The target is a pyrimidine/purine nucleoside phosphorylase from Prochlorococcus marinus, possibly a single domain of it: MIQKKTLGVMLEGGYEFKTASRKLMQIHSGKLNVKIEGDQDWTFITEGMDFNVPKNSSFCLEVLELVNYTCSYFDD

The starting binder is a 120-residue nanobody, numbered sequentially rather than by an antibody scheme: QVQLVESGGGLVQPGGSLRLSCAASGFLLSKGALSWVRQAPGEGFEWVSSIGKNGKTYDGDSAKGRFTTSRDDAKNTLYLQMSNLQPEDTGVYYCATSKLYGNIIQFLSWGQGTQVTVSS

Structure prediction before any mutation:
């Protein structure tokens, strides 16, 4: 069940986030690399792609080109 | 009750200027950051600019050198002064309350938008 949906912009740079709920990140423009806790390698994400992050986890982003995104939060 | 209303859009020729306003009711704009976001027909949203509580402005690539964002907390209003407008600037312009942390800008509450059309 979707609990919340937010839109935003991430400027170029590195970020680290922790999650309380599962998130779906939908990328509408821009470029980033993502590494979710437990992953071996970074994954390249660009316009039209998405990625899920499990609840009670963390992920790192390397934003290469300004990213417009939607973040959906799930109450699983 | 909580409402954002954009105004000041219209039809201008290339090279022209417009001043957009965003009036808030039911809450104080002074308590947070504010942003301008635009959407061209058939495209996704593009961040234009933001202004923090302290008056510091943050400009997207499309705004640098051409657009000036300001706020008047006494009038509870956000402004966008646009100059040297080009056809690529055509779209619906929205104001949004925002949360800034580091290099992330999260858009919270949105207005209905005002149409800007740049055409010869």
């Amino acid at each position: 069940m979707i609990q919340k949906k937010t839109l935003g912009v991430m400027l170029e740079g590195g970020y680290e986030f922790k999650t309380a709920s599962r998130k779906l990140m939908q990328i509408h423009s821009g470029k980033l690399n993502v590494k979710i806790e437990g992953d071996q390698d970074w994954t390249f994400i660009t316009e039209g792609m998405d990625f899920n992050v499990p609840k009670n986890s963390s992920f790192c982003l390397e934003v290469l080109e300004l990213v417009n995104y939607t973040c959906s939060y799930f109450d699983d | 009750q909580v409402q954002l209303v954009e105004s000041g859009g219209g039809l201008v020729q290339p090279g022209g200027s417009l001043r957009l306003s965003c009036a808030a009711s039911g809450f104080l704009l002074s308590k947070g950051a504010l942003s301008w976001v635009r959407q061209a027909p058939g495209e996704g949203f593009e961040w234009v600019s933001s202004i923090g509580k302290n008056g510091k402005t943050y400009d997207g690539d499309s705004a640098k050198g051409r657009f000036t964002t300001s706020r008047d907390d006494a009038k509870n209003t956000l402004y966008l002064q646009m100059s040297n407008l080009q056809p690529e600037d055509t779209g619906v312009y929205y104001c949004a309350t925002s949360k800034l942390y580091g290099n992330i800008i999260q858009f919270l509450s949105w207005g209905q938008g005002t149409q800007v059309t740049v055409s010869s």

The site centred on a target strand running from T6 to M10, along with L11 in the following loop and the nearby aromatics Y15 and F17. The nanobody's CDR3 lay along this stretch, with the backbones of N103, I105 and F107 hydrogen-bonded to those of target L11, V9 and L7, respectively. Between them, binder I104 rested against target M10, Y15 and F17, and binder Q106 hydrogen-bonded to target T6. From the framework, F45 and W110 touched target L7, while W47 covered target V9, L11 and L66.

Every structure and binding outcome here was predicted, not measured. Each mutant was built on the best design up to that point, the template, and compared with it.

## Mutant 1: N103D/F107D

According to the prediction, N103D/F107D bound far worse than the starting template. Binder N103 had nestled against target L11 and Y15 and hydrogen-bonded to the E12 backbone, while F107 had covered target L7, G8 and V9. The mutant had no reliable pose. Negative charge beside such greasy residues was plausibly costly, though either swap could have been responsible.

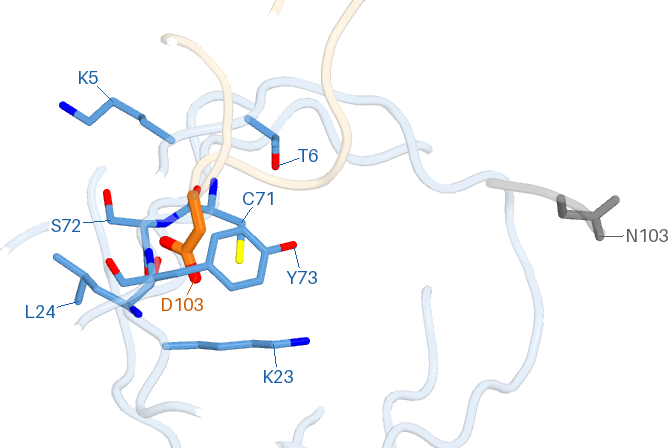
N103D, overlaid on the template's pose near target T6, L24 and Y73, with the old side chain gray, the new one orange and target residues blue. Dashes in these pictures mark polar contacts in a single prediction; a bond that most other predictions lack is treated as absent in the text.

## Mutant 2: N103Q/I105N

Relative to the template, N103Q/I105N seemed to strongly disfavor complex formation in the model, and no clear pose emerged. Glutamine lengthened the amide beside target L11 and Y15, and asparagine put a polar group where the binder paired with target V9. Both retain the backbone groups needed for pairing, so side-chain fit was the likelier problem.

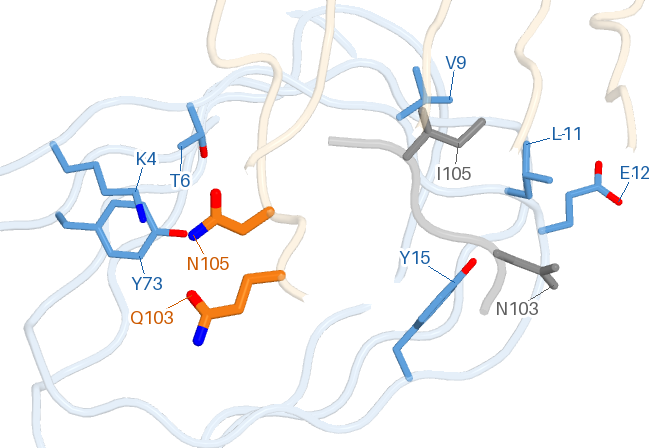
N103Q/I105N, laid onto the template's pose, with target V9, L11, E12 and Y15.

## Mutant 3: I104T

The I104T swap hurt predicted binding and left the pose uncertain. Binder I104 had sat against target M10, Y15 and F17. Threonine keeps isoleucine's branched shape but is shorter and carries a hydroxyl, probably a poor match for a methionine and aromatic rings.

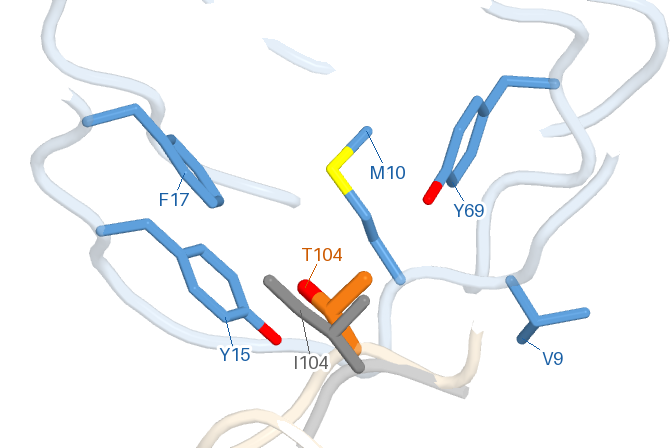
I104T beside target M10, Y15, F17 and Y69.

## Mutant 4: Q106I/F107D

The Q106I/F107D mutant was predicted to bind much more weakly than the template, with no dependable pose. Isoleucine could not make glutamine's side-chain hydrogen bond to target T6, and aspartate removed the ring over target L7, G8 and V9. F107D had now featured in two large losses, making it a suspect, although it was never tried alone.

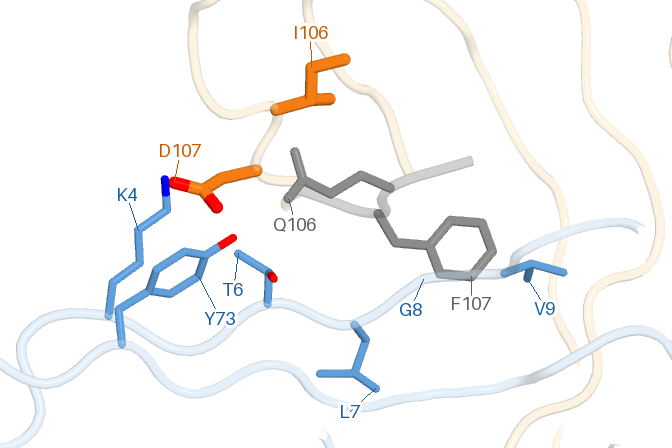
Q106I/F107D, superimposed on the template's pose, near target T6, L7, G8 and V9.

## Mutant 5: F107Y

F107Y appeared to favor complex formation in the prediction, and it became the template. The tyrosine kept the backbone hydrogen bond to target L7 and still lay over L7 and G8, though no longer V9. Glycine leaves room for a flat ring against a strand, which may suit both aromatics. The contacts did not explain tyrosine's advantage.

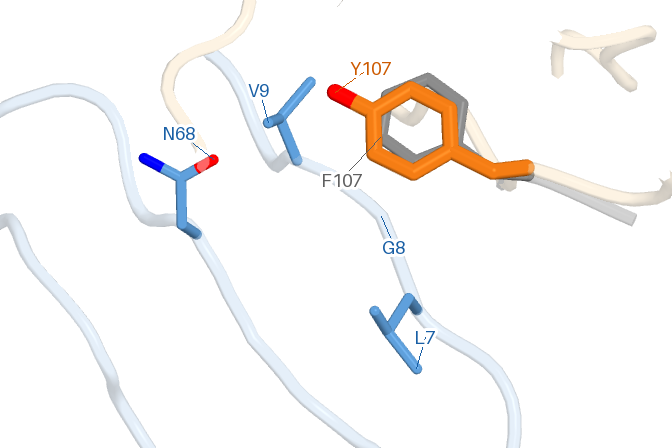
F107Y with target L7, G8, V9 and N68.

## Mutant 6: I105M/Y107N

The I105M/Y107N change badly hurt modelled binding, and the binder could not be placed with confidence. In the template, I105 leaned on target V9 as well as pairing with its backbone. Methionine traded that branched side chain for a flexible one, while asparagine removed the ring over target L7 and G8. Either could have loosened the pairing.

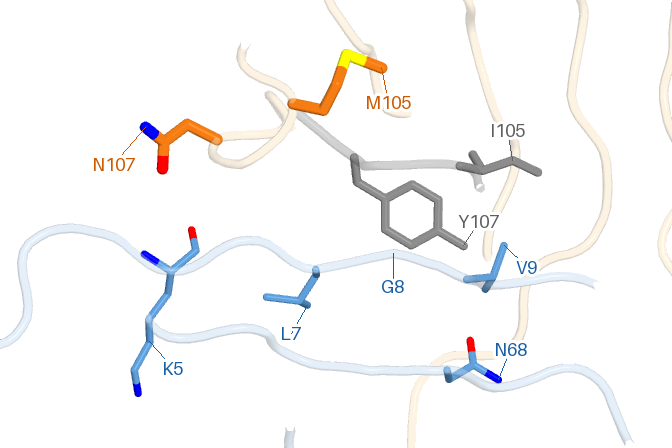
I105M/Y107N, overlaid on the template's pose, with target L7, G8 and V9.

## Mutant 7: Q106N

According to the prediction, Q106N bound about as well as the template, and it was not kept. By now binder Q106 only rested against target T6, without its earlier hydrogen bond. The shorter asparagine gave up that contact and hydrogen-bonded to target Y69, apparently an even trade.

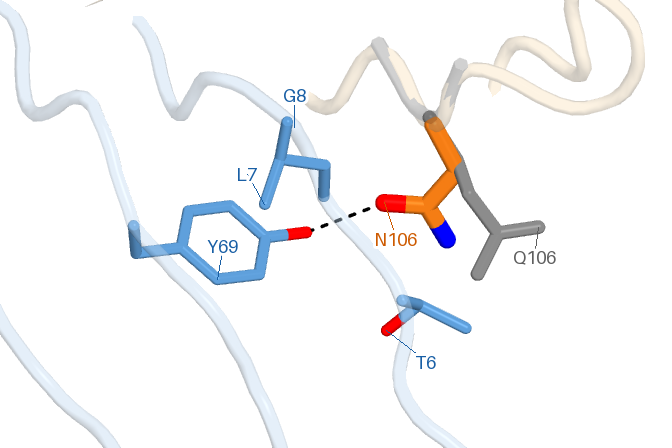
Q106N among target T6, L7, G8 and Y69.

## Mutant 8: I104L

Relative to the template, I104L seemed to favor the modelled complex, and it was carried forward alongside F107Y. The isoleucine had been touching target M10, Y15, F17 and Y69, and leucine kept all but Y15. Leucine is equally large and greasy but branches farther from the backbone, so the gain probably came from a more comfortable shape.

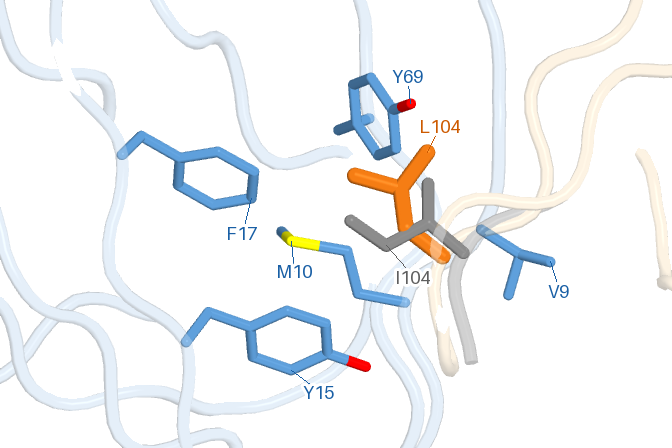
I104L with target M10, Y15, F17 and Y69.

## Mutant 9: I105V

The I105V swap sharply reduced predicted binding. Like isoleucine, valine formed the backbone hydrogen bond with target V9 and pressed against that residue. It is only a methylene smaller, and the unchanged contacts did not account for so large a drop.

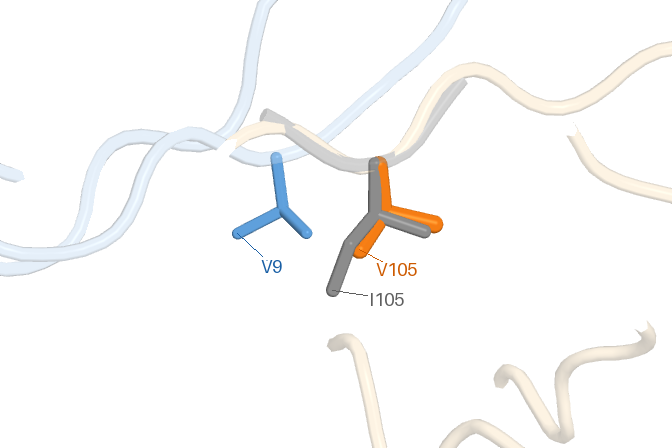
I105V next to target V9.

## Mutant 10: N103F/I105K

N103F/I105K was computed to bind far worse than the template and had no trustworthy pose. Phenylalanine brought a bulky ring to the spot where binder N103 met target L11 and Y15, and lysine brought a charge next to target V9. Crowding and a partly buried charge were both plausible causes.

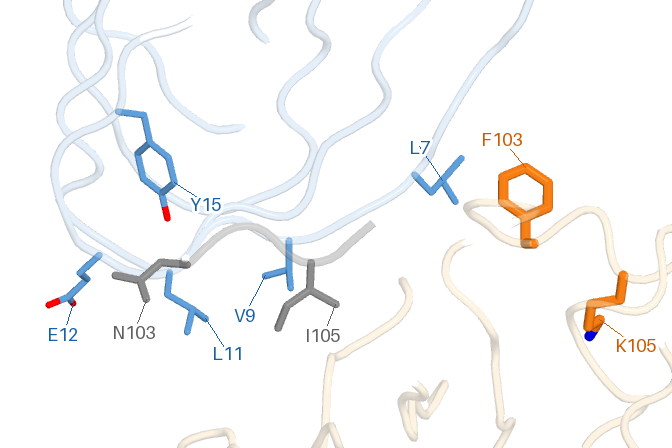
N103F/I105K, laid onto the template's pose, near target V9, L11, E12 and Y15.

## Mutant 11: N103F/I105Y

N103F/I105Y also seemed to strongly disfavor the complex, which the model could not position reliably. An uncharged ring in place of lysine, facing target V9, brought no rescue. The shared phenylalanine beside target L11 may have been at fault, or position 105 may have accepted neither replacement.

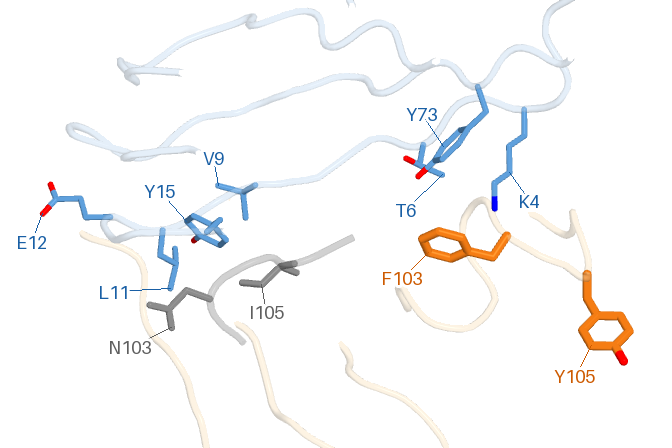
N103F/I105Y, superimposed on the template's pose, with target V9, L11, E12 and Y15.

## Mutant 12: L104A/I105L

The L104A/I105L change greatly hurt predicted binding and gave no settled pose. Alanine removed most of the side chain that had reached target M10, F17 and Y69, while leucine shifted the branch point beside target V9. An underfilled hydrophobic patch would fit the result, but the two effects could not be separated.

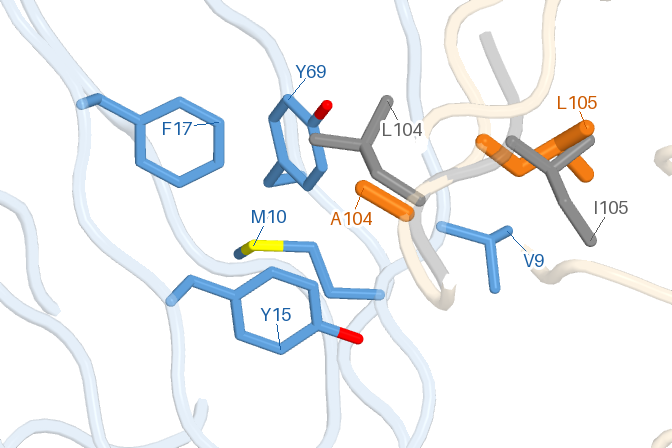
L104A/I105L with target V9, M10, F17 and Y69.

## Mutant 13: K56R/Q106E

According to the prediction, K56R/Q106E bound much like the template, which stayed in place. At position 56 in CDR2, neither lysine nor arginine made lasting contact with the target. Glutamate at 106 rested on target T6 just as glutamine had, suggesting that this polar spot could accommodate a charge.

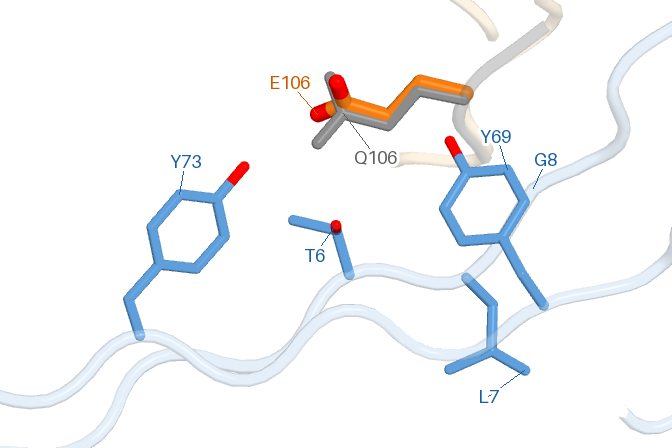
Q106E near target T6, Y69 and Y73.

## Mutant 14: L104F/Y107F

Relative to the template, L104F/Y107F seemed to heavily disfavor the predicted complex, leaving its pose unresolved. Y107F undid the earlier gain over target L7 and G8, but phenylalanine there had supported a clear pose in the starting design. That cast suspicion on L104F, whose rigid ring may have been too bulky among target M10, F17 and Y69.

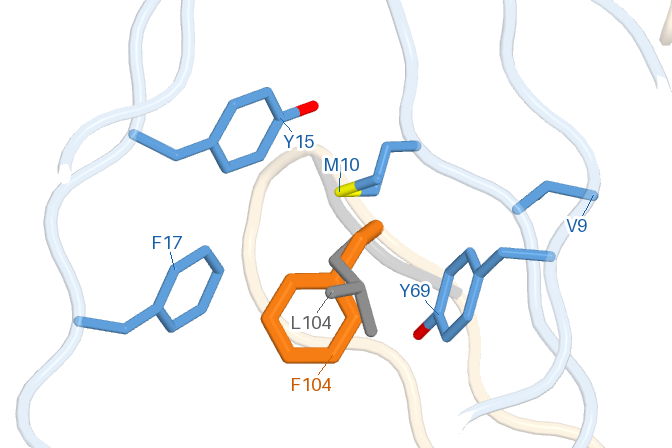
L104F beside target M10, Y15, F17 and Y69.

## Mutant 15: L104V/I105L

The L104V/I105L change was very damaging to modelled binding, again without a convincing pose. Valine offered target M10, F17 and Y69 more bulk than alanine had, though less than leucine. Both this mutant and mutant 12 also carried I105L beside target V9, so neither proved that a smaller residue at 104 caused the loss.

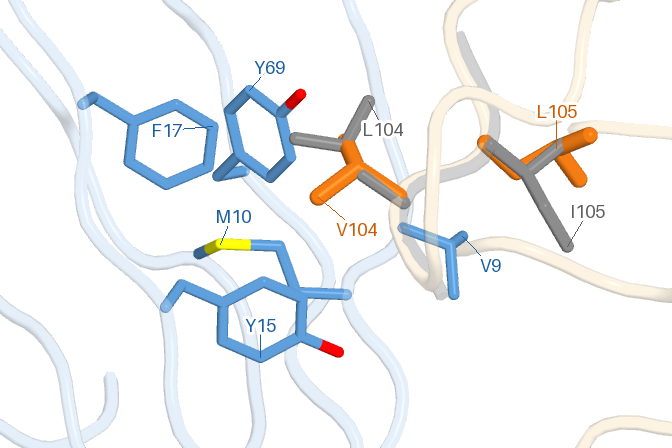
L104V/I105L among target V9, M10, F17 and Y69.

## Mutant 16: N103G/Q106E

The N103G/Q106E mutant was predicted to bind better than the template and replaced it. Glycine kept the backbone hydrogen bond with target L11 while shedding asparagine's other contacts with L11 and Y15. Glutamate still lay against target T6 and now hydrogen-bonded to T6 and Y73, whose hydroxyls are natural partners for a carboxylate. Binder I105 also reached target L11, and W110 regained contact with target L7.

Q106E had made no apparent difference alongside K56R, so glycine may have let the loop settle into a better position. N103G was never tried alone, however, and the credit belongs to the pair.

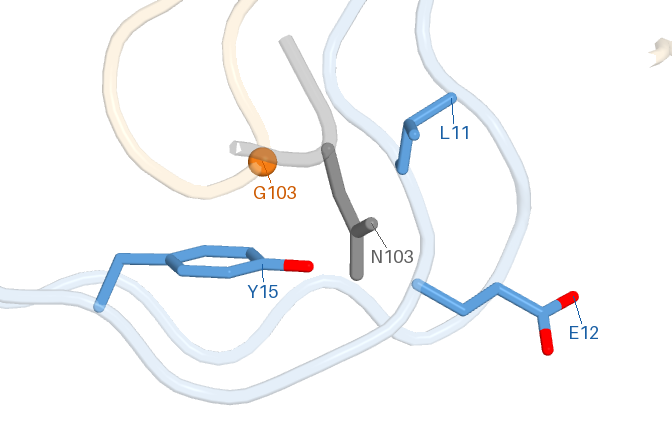
N103G with target L11, E12 and Y15.

## Mutant 17: I105T

I105T seemed to strongly disfavor complex formation in the model, and the pose became uncertain. In the new template, binder I105 touched target V9 and L11, with its backbone hydrogen-bonded to V9 and Y69. Threonine is similarly branched but smaller and polar, so it was probably a poor partner for those hydrophobic side chains.

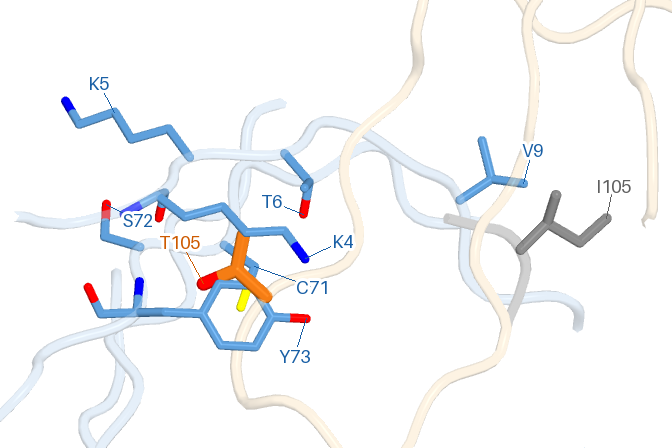
I105T, overlaid on the template's pose, near target T6, V9 and Y73.

## Mutant 18: Y58L

The Y58L swap was roughly neutral for predicted binding and was not adopted. Binder Y58, in CDR2, had no consistent contact with the target, and leucine only grazed target L11. The position appeared too peripheral for this swap to matter.

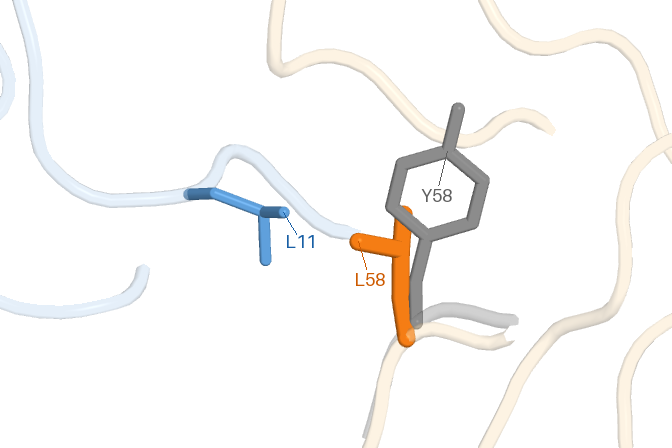
Y58L near target L11.

## Mutant 19: I105V

According to the prediction, I105V bound far worse on this template too. Valine preserved the backbone pairing and side-chain contact with target V9 but lost the contact with L11 and the hydrogen bond to Y69. Shorter reach may have contributed, although it cannot be the whole story, since the same swap cost heavily before I105 touched L11.

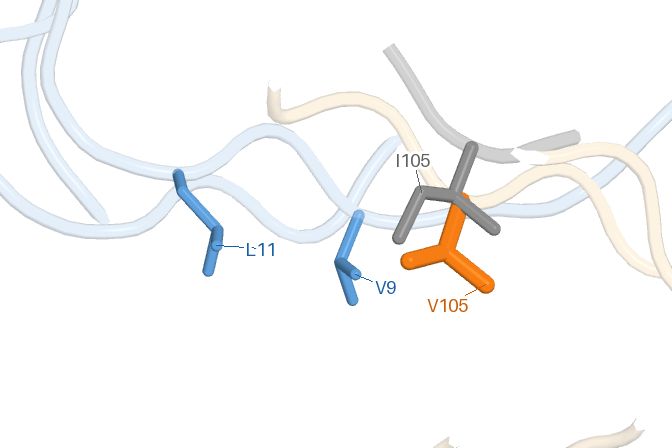
I105V with target V9 and L11.

## What the target wants

The best design overall was mutant 16, which carried N103G/I104L/E106 in CDR3 together with F107Y, the glutamate coming from Q106E. It had a confident modelled interface and was predicted to bind far better than the start: QVQLVESGGGLVQPGGSLRLSCAASGFLLSKGALSWVRQAPGEGFEWVSSIGKNGKTYDGDSAKGRFTTSRDDAKNTLYLQMSNLQPEDTGVYYCATSKLYGGLIEYLSWGQGTQVTVSS

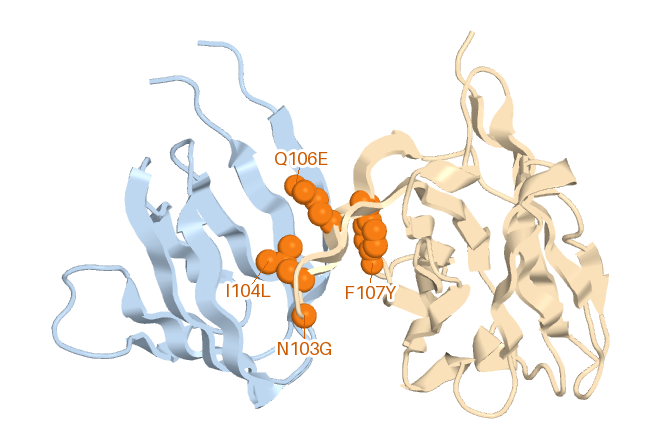
The whole final complex, with the target pale blue, the binder pale orange and the side chains changed from the start as orange spheres.

The predictions favored a CDR3 whose backbone paired with target L7, V9 and L11, supported by framework F45 and W110 on target L7, W47 on target V9, L11 and L66, and CDR3's Y101 on target F17.

Along that loop, they favored a medium-sized aliphatic residue at 104, leucine over isoleucine, against target M10, F17 and Y69. Position 105 needed isoleucine beside target V9 and L11, as every mutant that replaced it fared far worse. At 107, tyrosine was preferred to phenylalanine over target L7 and G8. Position 106 accepted several polar side chains, with glutamate reaching target T6 and Y73 when paired with glycine at 103.

The predictions argued against threonine at 104 and against shortening I105, even to valine. Larger or charged residues at 103, alanine, valine or phenylalanine at 104, and small polar residues at 107 also looked risky, though these appeared only in double mutants.